Designing a minibinder against a putative aldolase

The starting design is a 71-residue minibinder that lays three helices against a putative 4-hydroxy-4-methyl-2-oxoglutarate aldolase from Alphaproteobacteria, or possibly one domain of it. All structures and outcomes here come from computational prediction rather than measurement, and real binding may differ.

Target sequence: MIATQIQLDELRELGAANLYHGNNDSGALDPGIKPIDPAMKLAGPALTVNVPAGDNLALHIAISRAAPGSVLVVDYKGHMEVAVTGDIMALAALQRGLAGMVIDGAVRDADEIARLGLPVFARGLSIRGPAKMGPGSVGNPVTLGHVVVHTGDIVVGDRDGVVVLPAEGWSEALDLARQRDAREEEVRRKLMAGETTVSLMGLSDDLIDINMP

Starting binder sequence: STPRERTEAAYLGLIRGTVKPGRYAAAAQFLLMYMPWKKGMDAKQEEAFADELSELYAKGELKEYFAKLLS

The binder's first helix lies along the target's Ala67 and Pro68, and the following loop reaches toward target Asp153. The second helix covers the strand residue Pro45 and the loop at Thr151 and Gly152. Together with the third helix, it also holds the target's N-terminal stretch, Met1 to Gln5. Each step makes replacements in the reference, the best design so far.

Step 1. Serine goes in place of the binder's Ala10, a first-helix residue resting on target Ala67, and glutamate in place of Gln45, in the third helix, which has no lasting target contact. The design ranks higher and becomes the reference. Ser10 still meets Ala67 and adds hydrogen bonds to the target's Arg96 and Arg65 backbone, while Glu45 stays clear. A small hydroxyl plausibly suits this polar edge, but the two replacements come together, so neither can take the credit.

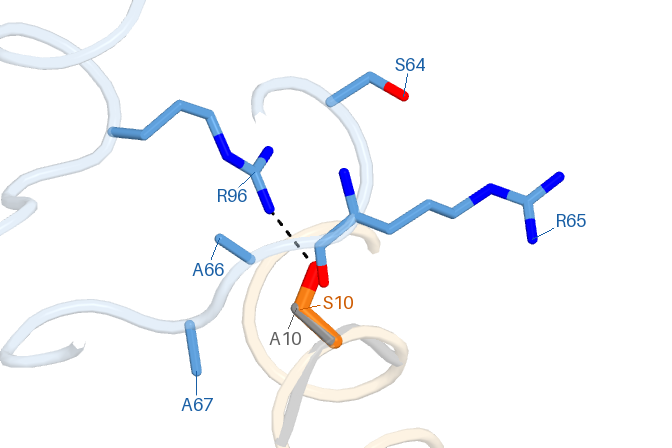
Serine in place of Ala10 near target Arg65, Ala67 and Arg96, with the old side chain gray, the new one orange and target residues blue. Throughout, dashed lines are the polar contacts of just the one model drawn; the text follows the consensus of the predictions, so the two can differ.

Step 2. Tyrosine is tried in place of Met33, a second-helix residue lying against the target's Pro45 and Gly69. This ranks far lower, and the binder can no longer be placed with confidence. There are no reliable contacts to read, though a rigid ring may not fit where flexible methionine does.

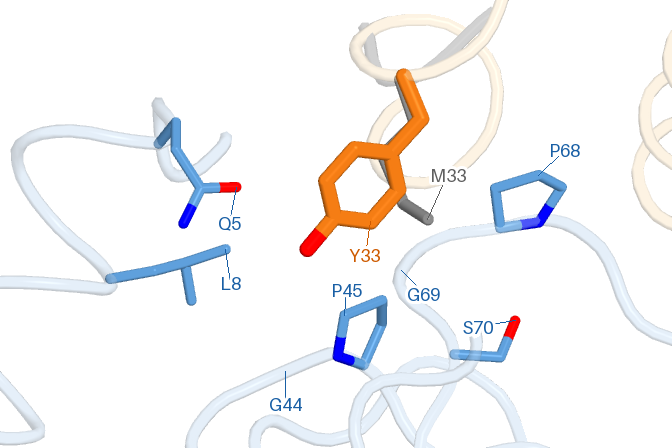
Tyrosine in place of Met33, with target Pro45, Pro68, Gly69 and Ser70.

Step 3. The same Met33, spanning target Pro45 and Gly69, gives way to glutamine. The result ranks lower. Gln33 reaches Pro45 but loses Gly69. Its size is similar but its tip is polar, so both replacements suggest a site that prefers a slim, nonpolar chain.

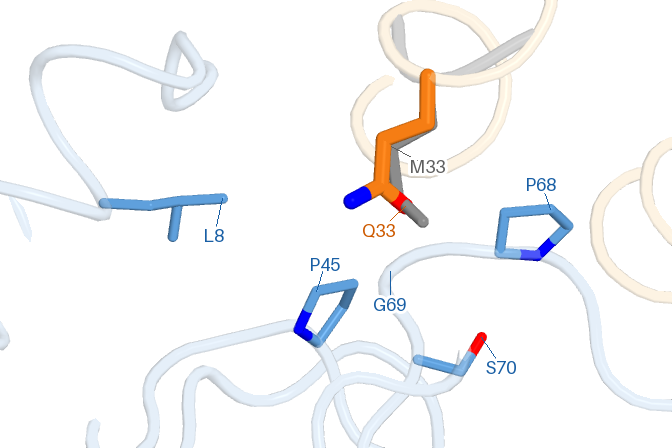
Glutamine in place of Met33, beside target Pro45 and Gly69.

Step 4. In the binder's loop, tyrosine goes in place of Arg23, which leans on target His150, hydrogen-bonds to the Thr151 backbone and forms a salt bridge with Asp153. The ranking is much lower. Tyr23 keeps only His150, and the second helix loses its contacts with target Gly152, Ile154 and Ala167. Arginine's long reach and positive charge probably anchor this end of the helix.

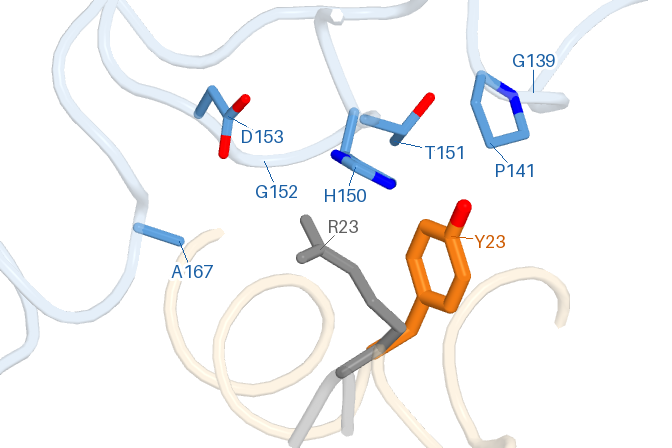
Tyrosine in place of Arg23, near target His150, Thr151 and Asp153.

Step 5. Alanine takes the place of Pro21, at the end of the binder's first helix and out of steady contact with the target. This design ranks higher and is the new reference. Ala21 also stays off the target, but nearby Arg23 gains a salt bridge to target Glu168. Removing proline's backbone constraint may let the loop present that arginine better.

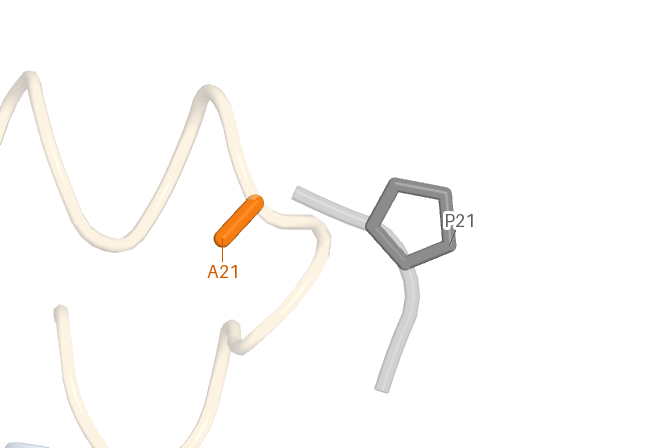
Alanine in place of Pro21, with the old binder laid onto the new pose and no target residue close enough to draw.

Step 6. Arginine is put in place of the third helix's Glu46, which sits against target Thr4 and hydrogen-bonds to the Gln5 backbone. It ranks lower. Arg46 makes no persistent contact. Gln5 lies at the start of a target helix, where exposed backbone NH groups would be expected to welcome a carboxylate and not a positive charge.

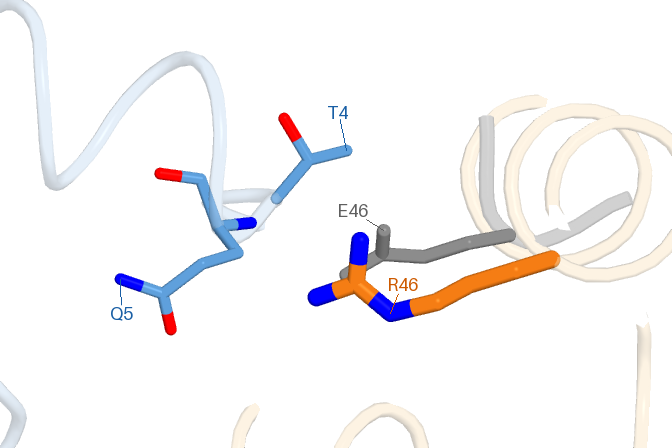
Arginine in place of Glu46, with target Thr4 and Gln5.

Step 7. Isoleucine goes in place of Ala28, a second-helix residue touching target Ile2. The design ranks far lower. Ile28 still touches Ile2, binder Leu53 joins it, and binder Tyr11 recovers a hydrogen bond to the target's Pro68 backbone that had lapsed since the start. However, binder Glu46 lets go of target Thr4 and Gln5, and binder Ser54 loses its bond to the Ile2 backbone. The added bulk probably shifts the target's N-terminus away from these partners.

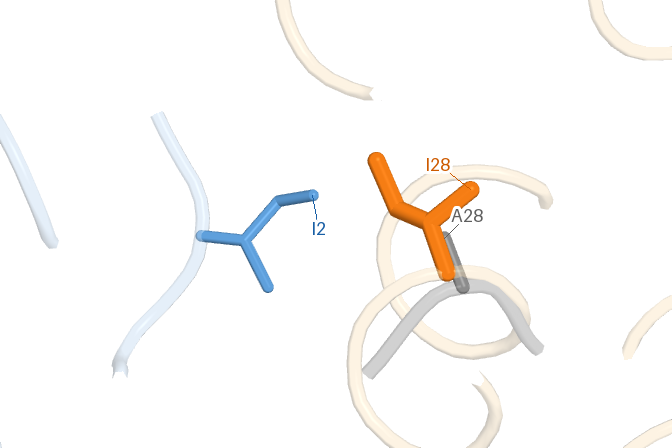
Isoleucine in place of Ala28, next to target Ile2.

Step 8. Aspartate is tried in place of Glu46, the binder's link to target Thr4 and the Gln5 backbone. A lower ranking follows. Asp46 only grazes those residues. It has the same charge but is a carbon shorter, so reach appears to matter too.

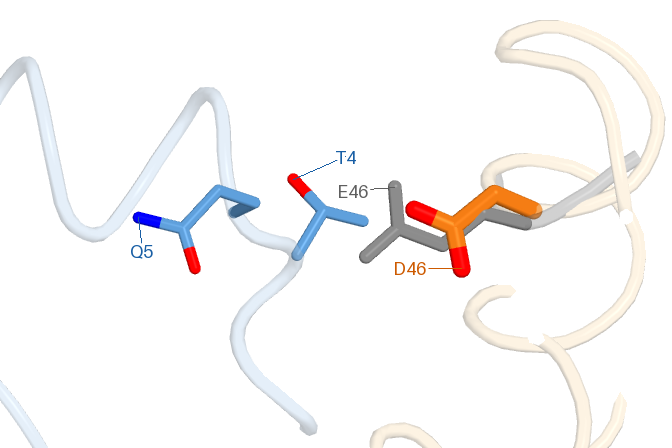
Aspartate in place of Glu46, with target Thr4 and Gln5.

Step 9. Valine goes in place of Pro36, a second-helix residue with no regular target contact. The design ranks higher and takes over as the reference. Val36 stays off the target too. The binder's Tyr11 regains its bond to the target's Pro68 backbone, while contacts slip between binder Gln29 and target Ile154, Leu32 and target Thr4, and Tyr57 and target Met1. This mixed exchange does not explain the gain; the helix may simply be more regular without proline.

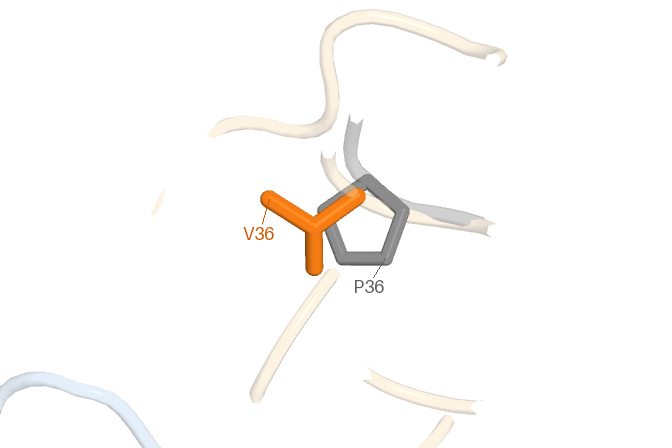
Valine in place of Pro36, with no target residue near enough to draw.

Step 10. Lysine goes in place of Phe30, whose ring extends from the second helix onto target Pro45, Thr151 and Gly152, and phenylalanine in place of Ala43, a third-helix residue that just brushes target Ile6. The pair ranks far lower, and the predicted arrangement becomes uncertain. Putting a charge where the ring sat is a plausible cause, but the bulk at position 43 could also contribute.

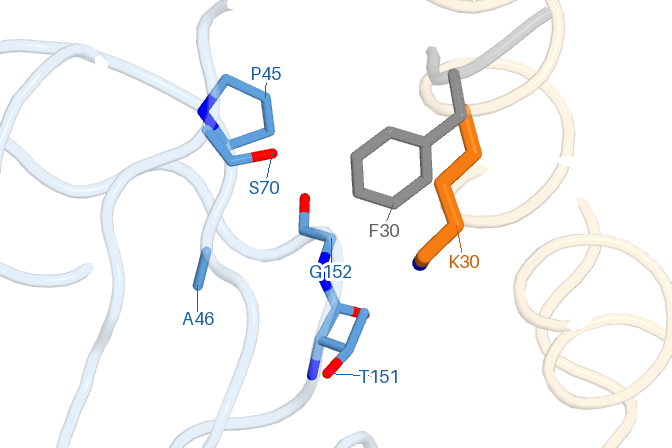
Lysine in place of Phe30, with target Pro45, Thr151 and Gly152.

Step 11. Tyrosine takes the place of Glu46, again the partner of target Thr4 and Gln5. It ranks much lower. Yet Tyr46 touches both residues and keeps a hydrogen bond to the Gln5 backbone, while binder Ala25 and Tyr57 regain target Ala167 and Met1, respectively. The contacts do not account for the drop, although all three replacements here fit a need for a negative charge at glutamate's reach.

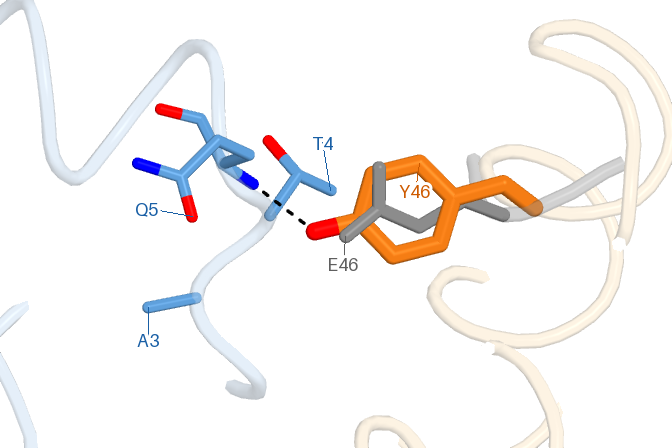
Tyrosine in place of Glu46, beside target Ala3, Thr4 and Gln5.

Step 12. Tyrosine goes in place of Phe30, adding a hydroxyl to the ring that covers target Pro45, Thr151 and Gly152. This ranks lower. Tyr30 keeps Pro45, meets Ala67 and hydrogen-bonds to Ser70 and the Ala46 backbone, but leaves Thr151 and Gly152. Binder Ala26 also loses target Gly152, and Gln29 loses target Ile2. Satisfying the hydroxyl seems to draw the ring out of its seat, at a cost the new bonds do not repay.

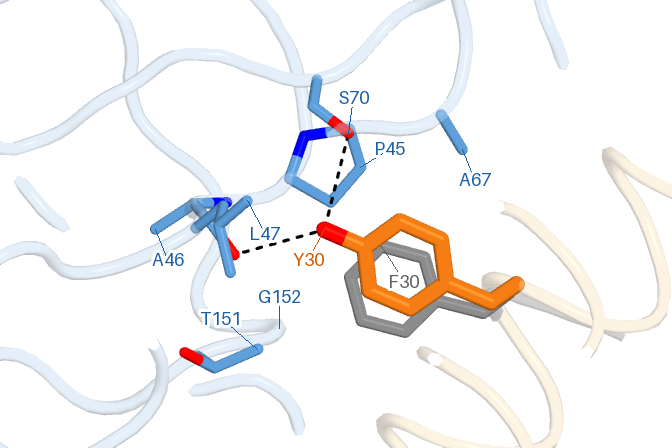
Tyrosine in place of Phe30, among target Pro45, Ala46, Ala67, Ser70, Thr151 and Gly152.

Step 13. Tryptophan is put in place of Gln29, which lies in the second helix against target Ile2, Ala3 and Pro45 and hydrogen-bonds to the Ala3 backbone. The design ranks lower. Trp29 retains all of this and adds target Leu8, Gly152 and Ile154, but binder Leu14 parts from target Leu47, and Arg23 loses its salt bridge to target Glu168. The large ring may gain local contact by unseating the binder elsewhere.

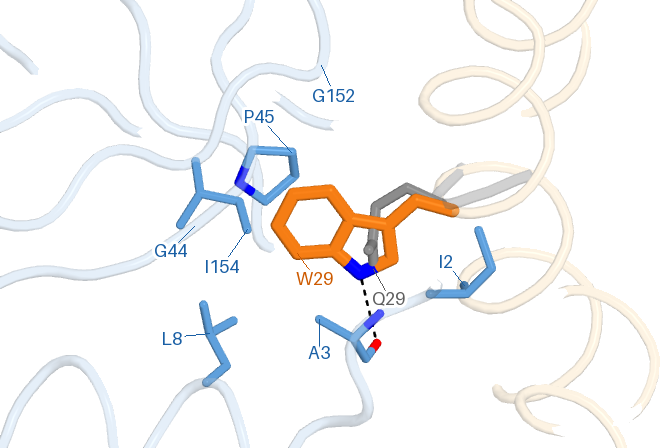
Tryptophan in place of Gln29, with target Ile2, Ala3, Leu8, Pro45, Gly152 and Ile154.

Step 14. Arginine goes in place of Phe30, the ring over target Pro45, Thr151 and Gly152, and histidine in place of Ser54, a third-helix residue that touches target Met1 and hydrogen-bonds to the Ile2 backbone. Together they rank far lower. Arg30 keeps Pro45 and, like tyrosine, trades Thr151 and Gly152 for bonds to Ala46 and Ser70. His54 keeps only Met1. Binder Leu53 gains target Ile2, but the binder's Tyr11, Leu14 and Arg23 lose links to target Pro68, Leu47 and Glu168, respectively. Either replacement could be responsible, though the result fits a preference for a nonpolar ring at position 30.

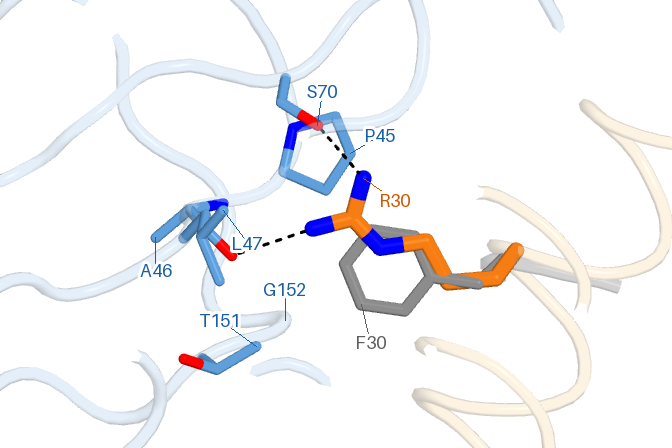
Arginine in place of Phe30, with target Pro45, Ala46, Ser70, Thr151 and Gly152.

Step 15. Asparagine takes the place of Ser54, the partner of target Met1 and the Ile2 backbone. The ranking is essentially unchanged, and the reference stands. Asn54 preserves the hydrogen bond and touches both residues, while binder Leu53 and Tyr57 pick up target Ile2 and Met1, respectively. Either small polar side chain seems able to serve here.

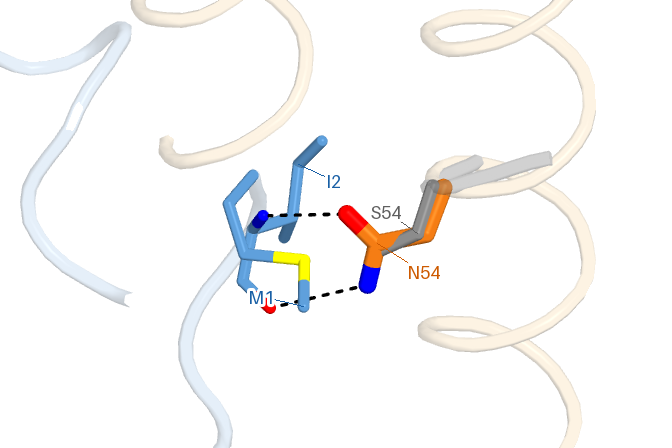
Asparagine in place of Ser54, beside target Met1 and Ile2.

The best design is the one from step 9, carrying Ser10, Ala21, Val36 and Glu45. It ranks far higher than the start, and its interface is predicted with confidence.

Final binder sequence: STPRERTEASYLGLIRGTVKAGRYAAAAQFLLMYMVWKKGMDAKEEEAFADELSELYAKGELKEYFAKLLS

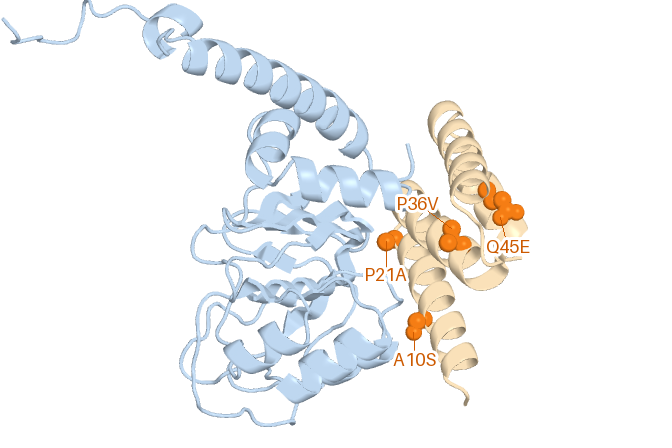
The final complex, with the target pale blue, the binder pale orange and side chains that differ from the start as orange spheres.

Against this target, the predictions favor a nonpolar center, with the binder's Phe30 and flexible Met33 over target Pro45 and its neighboring loops. Binder Tyr11 and Leu14 cover the patch around target Ala67, and Ser10, introduced alongside Glu45, bonds at its edge. Two charged anchors are preferred: Arg23 facing target Asp153 and Glu168, and Glu46 reaching the target's Gln5 backbone. To hold the target's N-terminus, the binder does best with a small alanine at 28, glutamine at 29, and serine or asparagine at 54. Off the interface, alanine at 21 and valine at 36 are favored over proline. The things to avoid are bulk at 28, 29 and 33, polar tips at 30 and 33, and loss of charge or reach at the anchors, even when a replacement adds contacts of its own.